Nanobody substitutions against a Mesorhizobium GFA family protein

The target is a GFA family protein from an unclassified Mesorhizobium, possibly a single domain of it: MAHEPIDTLGKATRHNLLVKAECSCGNVRYHRSADLMMVFGGGADPLKLKFDCSRCKPTVKITLLEVHPEHLPKRLMIHKPMKIDGKIHWTTERFRG

The starting binder is a 124-residue nanobody: QVKLEESGGGSVQTGGSLRLTCAASGRISSDYLLGWFRQAPGKEREFVSGIYLSSGSTGYADSVKGRFTISRDNAKNTVDLQMNSLKPEDTAIYYCAALRAVKKGTIYFDDNYWGQGTQVTVSS

The site has two parts. The nanobody's CDR3 lies along target K50 to S54 and reaches the strands around R29, while CDR1, CDR2 and framework residues meet the target segment from M82 to H89. Numbering is sequential along each chain, with no antibody scheme. All structures and changes in binding here are computed, not measured. Each trial modifies the best design so far, the incumbent.

The binder with L33->V is a weaker predicted hit than the incumbent, here the starting design. In CDR1, L33 rests against target I84 and H89. The valine variant has no reliable pose, but its shorter side chain may fall short of those partners.

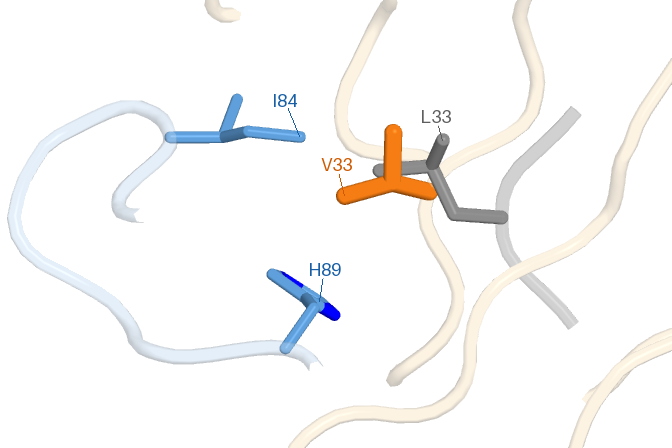
L33->V beside target I84 and H89, with the old side chain gray, the new one orange and target residues blue. Throughout, dashed lines are the polar contacts of just the one model drawn; the description keeps to bonds found in a majority of the models.

F109->L gives a worse predicted binder. F109, in CDR3, sits among target A21, C23, N27, V28, R29, F51, C53 and V60, with backbone hydrogen bonds to R29 and D52. The variant cannot be placed with confidence; leucine probably fills this largely nonpolar pocket less well than a flat ring.

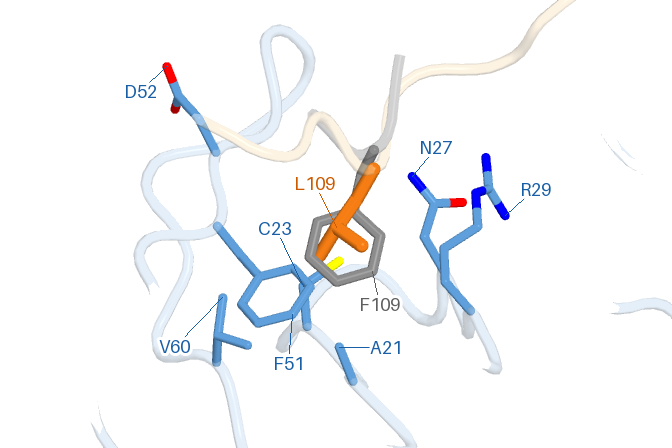
F109->L among target A21, C23, N27, R29, F51, D52 and V60.

For L99->D, the prediction is about the same affinity, so the incumbent stays. CDR3's L99 only grazes target I84, H89 and T91, whereas aspartate lies against H89. Nearby backbone hydrogen bonds rearrange with no net benefit, suggesting that this leucine contributes little.

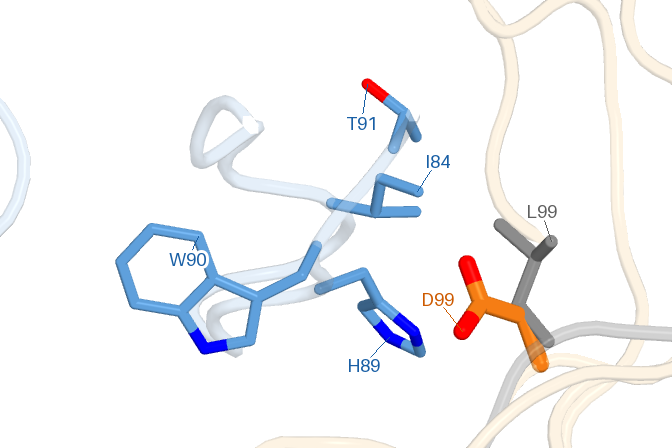
L99->D near target I84, H89, W90 and T91.

Against this target, the I107->D variant is predicted to bind worse than the incumbent. I107 in CDR3 contacts target H31, F40 and F51 while its backbone pairs with K50 and D52. No dependable pose emerges for aspartate, whose charge is presumably costly to bury beside aromatic rings.

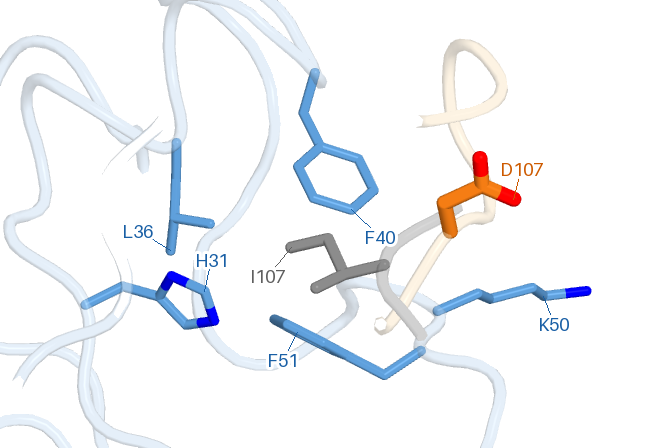
I107->D with target H31, L36, F40, K50 and F51.

The binder with S57->N is a comparable predicted hit and is not kept. The CDR2 serine hydrogen-bonds to target D85, while asparagine holds no lasting contact, so that bond appears dispensable.

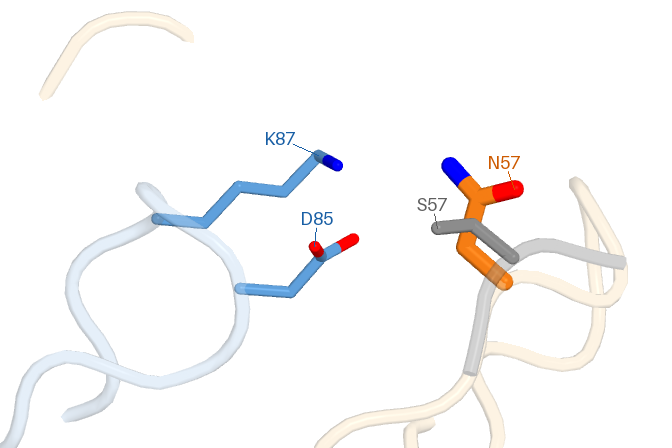
S57->N near target D85 and K87.

Y108->N yields a better predicted binder and becomes the incumbent. The CDR3 tyrosine lies against target D52; asparagine only brushes R29, D52 and W90. Binder R100 gains a salt bridge to D52 and T106 meets target K50, so removing the ring may give neighboring residues room to engage.

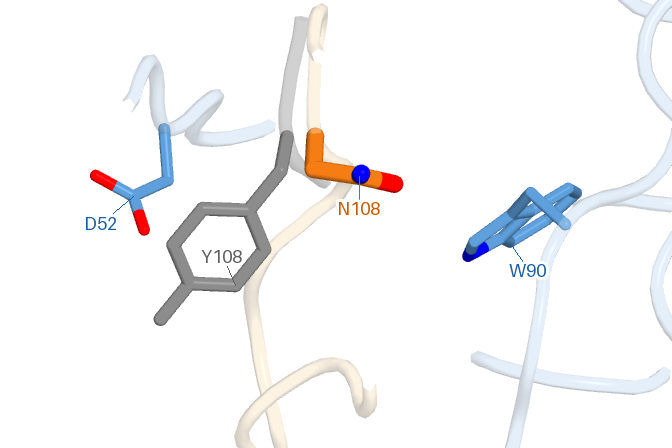
Y108->N beside target D52 and W90.

With A101->S, the prediction is an affinity gain, and the substitution is carried forward. This CDR3 alanine skims target I88 and H89, and serine skims only H89. Binder V102 trades target W90 for D52, N108 settles against W90, and R100 loses its backbone bond to H89. These mixed shifts do not clearly explain the gain.

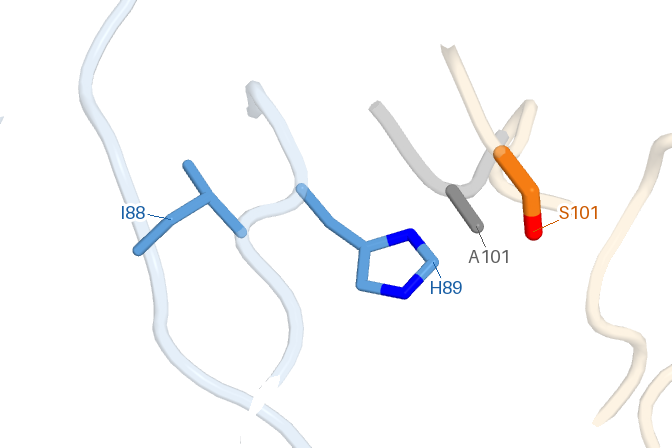
A101->S near target I88 and H89.

The I107->Q variant is modelled as a worse binder than the incumbent. Isoleucine now contacts target F40, L49, F51 and W90. Glutamine keeps the backbone pairing and aromatic neighbors and adds a hydrogen bond to H31, but loses L49. Together with the aspartate result, this suggests a preference for a nonpolar side chain that an extra hydrogen bond does not offset.

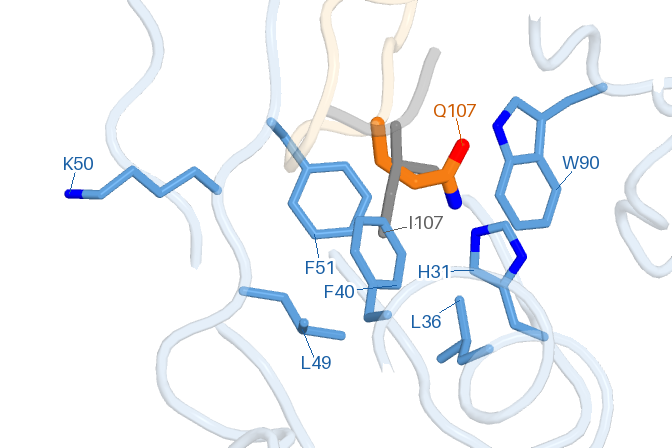
I107->Q among target H31, L36, F40, L49, K50, F51 and W90.

The binder with L33->E is a far weaker predicted hit. Leucine lies against target H89 in this incumbent, and the glutamate variant finds no convincing pose. A carboxylate probably suits this snug spot near I84 poorly.

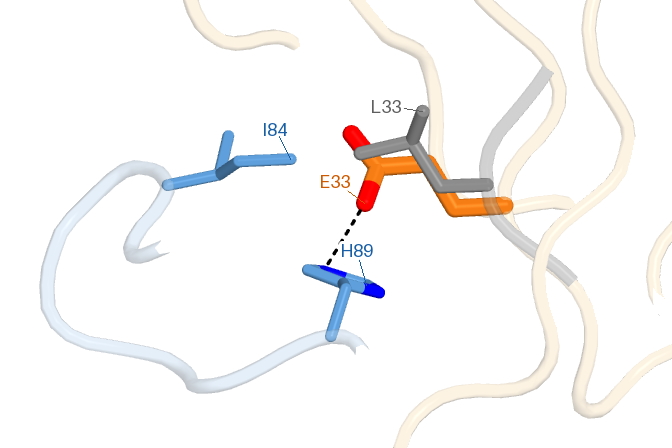
L33->E beside target I84 and H89.

G105->M makes a worse predicted binder. The CDR3 glycine lightly touches target F40 and K50, and methionine adds packing against F40. That contact does not explain the loss; the loop may need glycine's backbone freedom.

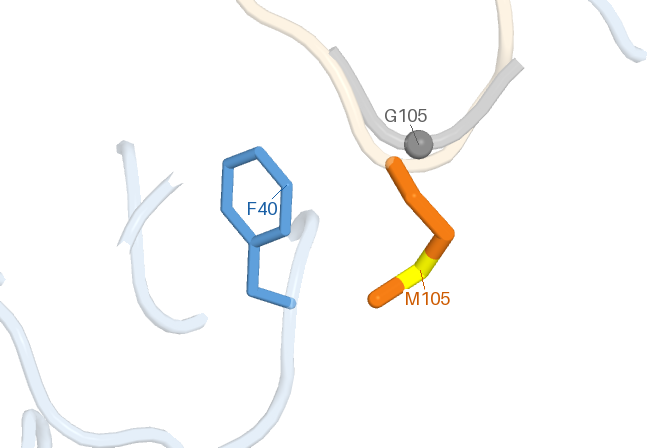
G105->M beside target F40.

For N108->D + N112->L, the prediction is a large affinity gain, and the pair enters the incumbent. Position 108 exchanges packing on target W90 for a backbone hydrogen bond to R29. Position 112, also in CDR3, exchanges a hydrogen bond to the W90 backbone for packing on T91. Framework E44 gains a salt bridge to target R96, while binder R100 loses its bridge to D52. An acid near R29 and a nonpolar contact at T91 are both plausible benefits, but neither substitution is tested alone.

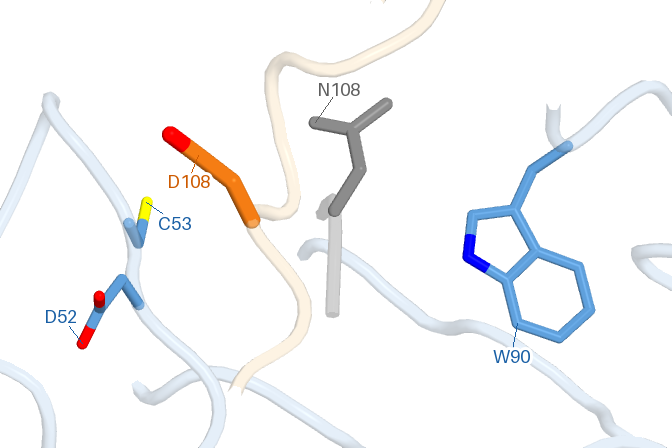
N108->D with target D52, C53 and W90.

The R100->I variant is expected to bind the target far worse than the incumbent. R100 in CDR3 now engages through a backbone hydrogen bond to target H89, which isoleucine could in principle keep, yet the variant has no reliable pose. The contacts leave this unexplained, though a branched, uncharged residue might reshape the loop.

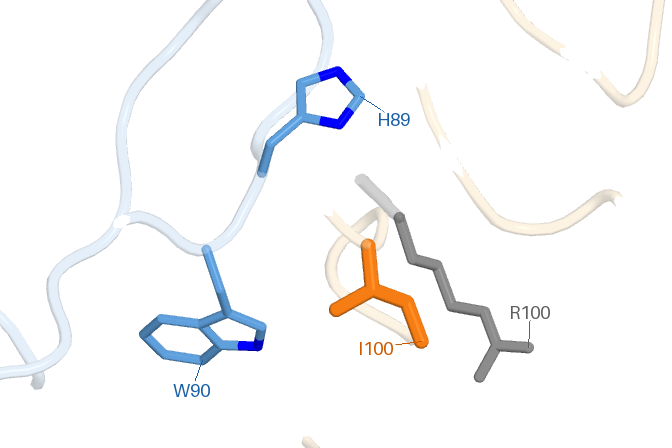
R100->I near target H89 and W90.

The binder with D111->Y is a far weaker predicted hit. D111 in CDR3 forms a salt bridge with target R29 and lies against W90. The variant's placement is uncertain, but tyrosine removes the complementary charge and probably crowds the space.

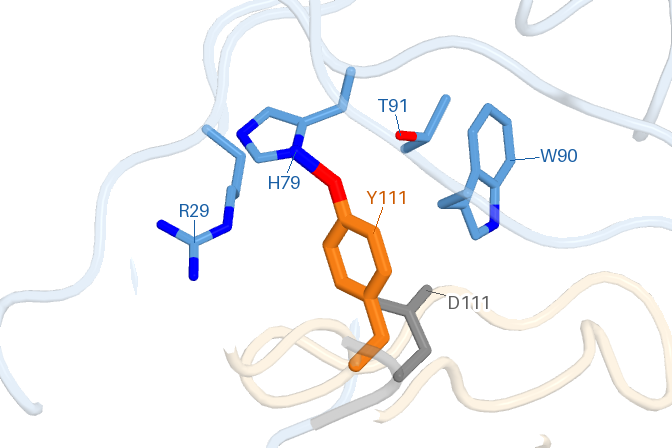
D111->Y with target R29, H79, W90 and T91.

L33->W gives a far worse predicted binder, with no trustworthy pose to replace leucine's contacts with target I84 and H89. Smaller, charged and larger replacements have each lost ground, which suggests that both size and nonpolar character matter here.

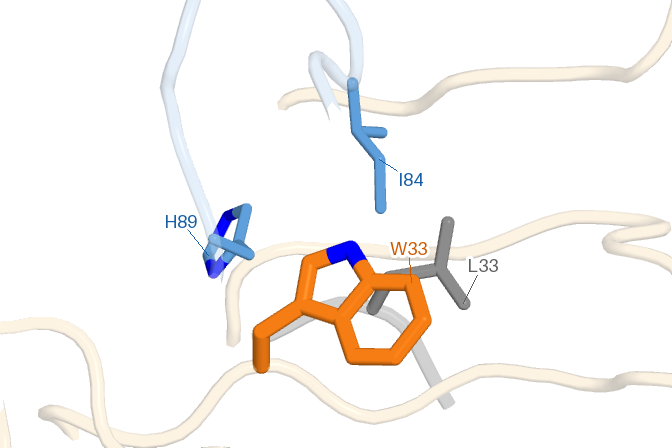
L33->W beside target I84 and H89.

With Y52->F, the prediction is an affinity loss. The CDR2 tyrosine hydrogen-bonds to target H89 and the I84 backbone while contacting D85, K87 and H89. Phenylalanine retains that packing and also touches I84, but makes neither bond, pointing to the hydroxyl as the useful feature.

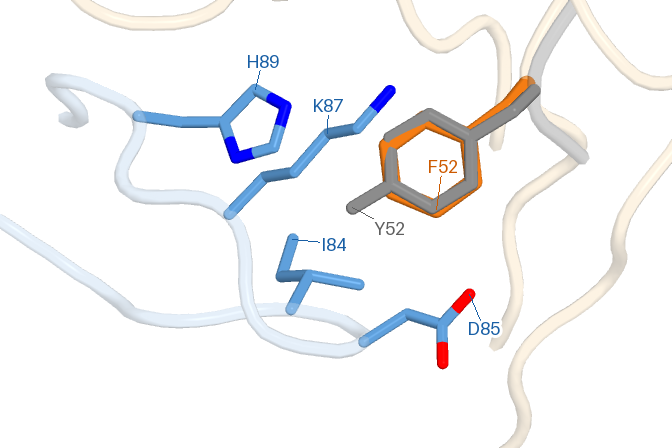
Y52->F among target I84, D85, K87 and H89.

Against this target, the D110->Q variant is predicted to be a far worse binder than the incumbent. D110 in CDR3 hydrogen-bonds to both the side chain and backbone of target S54. Glutamine yields no settled pose; being longer and neutral, it probably cannot reproduce that arrangement.

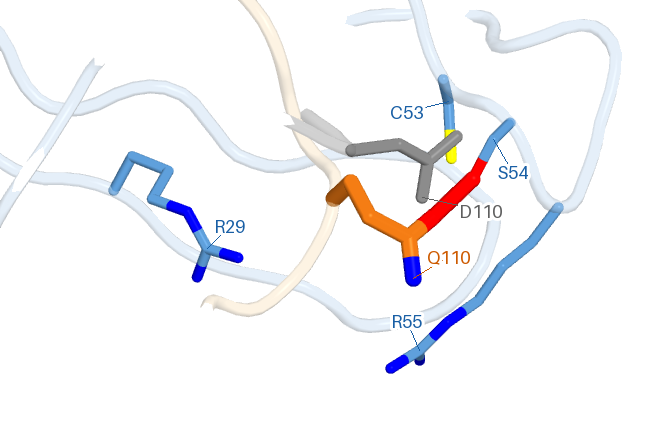
D110->Q with target R29, C53, S54 and R55.

The binder with D108->N + D110->Y is a far weaker predicted hit. Asparagine keeps the backbone bond to target R29, while tyrosine lies over C53, S54 and R55 without the hydrogen bonds to S54. Losing those bonds would fit the glutamine result, but the pair also removes the charge at 108, so the cost cannot be assigned to either substitution.

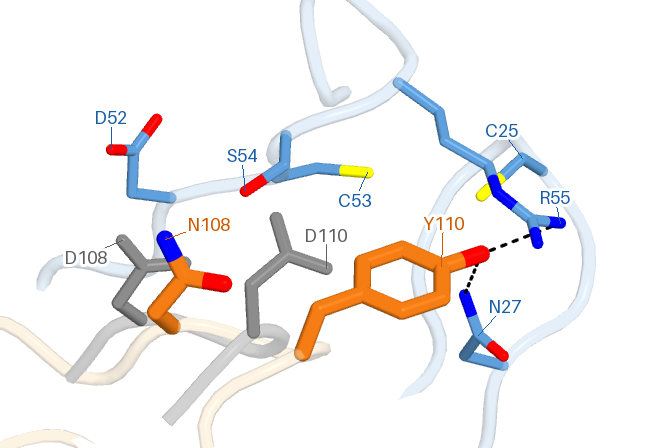
D108->N + D110->Y with target C25, N27, D52, C53, S54 and R55.

The best design overall carries A101->S + Y108->D + N112->L. It is predicted to bind far better than the start, with moderate confidence in the modelled interface: QVKLEESGGGSVQTGGSLRLTCAASGRISSDYLLGWFRQAPGKEREFVSGIYLSSGSTGYADSVKGRFTISRDNAKNTVDLQMNSLKPEDTAIYYCAALRSVKKGTIDFDDLYWGQGTQVTVSS

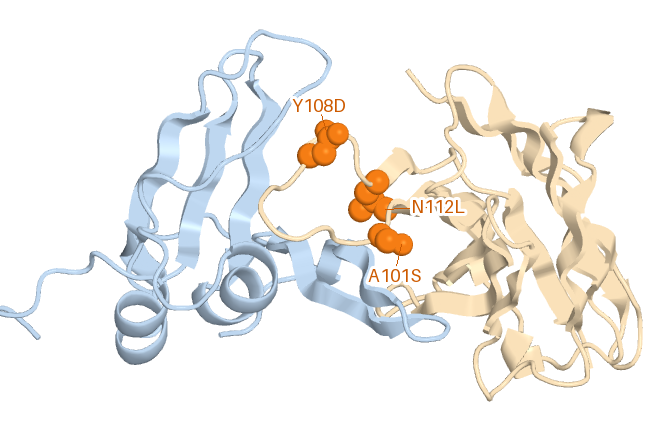
The final complex, with the target pale blue, the binder pale orange and side chains that differ from the start as orange spheres.

The predictions favor a binder whose CDR3 pairs its backbone with target K50 and D52, places nonpolar I107 against F40, F51 and W90, and fills the pocket around C23, F51 and V60 with aromatic F109. They favor short acidic side chains next to these, with D110 bonding to target S54 and D111 pairing with R29. At the other part of the site, they favor the medium-sized, nonpolar L33 and the hydroxyl-bearing ring of Y52 against target I84 and H89.

The modelled gains come from CDR3 positions around these anchors: serine at 101, a small polar residue in place of tyrosine at 108, and aspartate there combined with leucine at 112. Binder positions 57 and 99 tolerate the one replacement tried at each. The predictions argue for keeping R100 and G105, and against polar residues at 107, a smaller side chain at 109, resizing or charging 33, and trading the acids at 110 and 111 for larger neutral residues.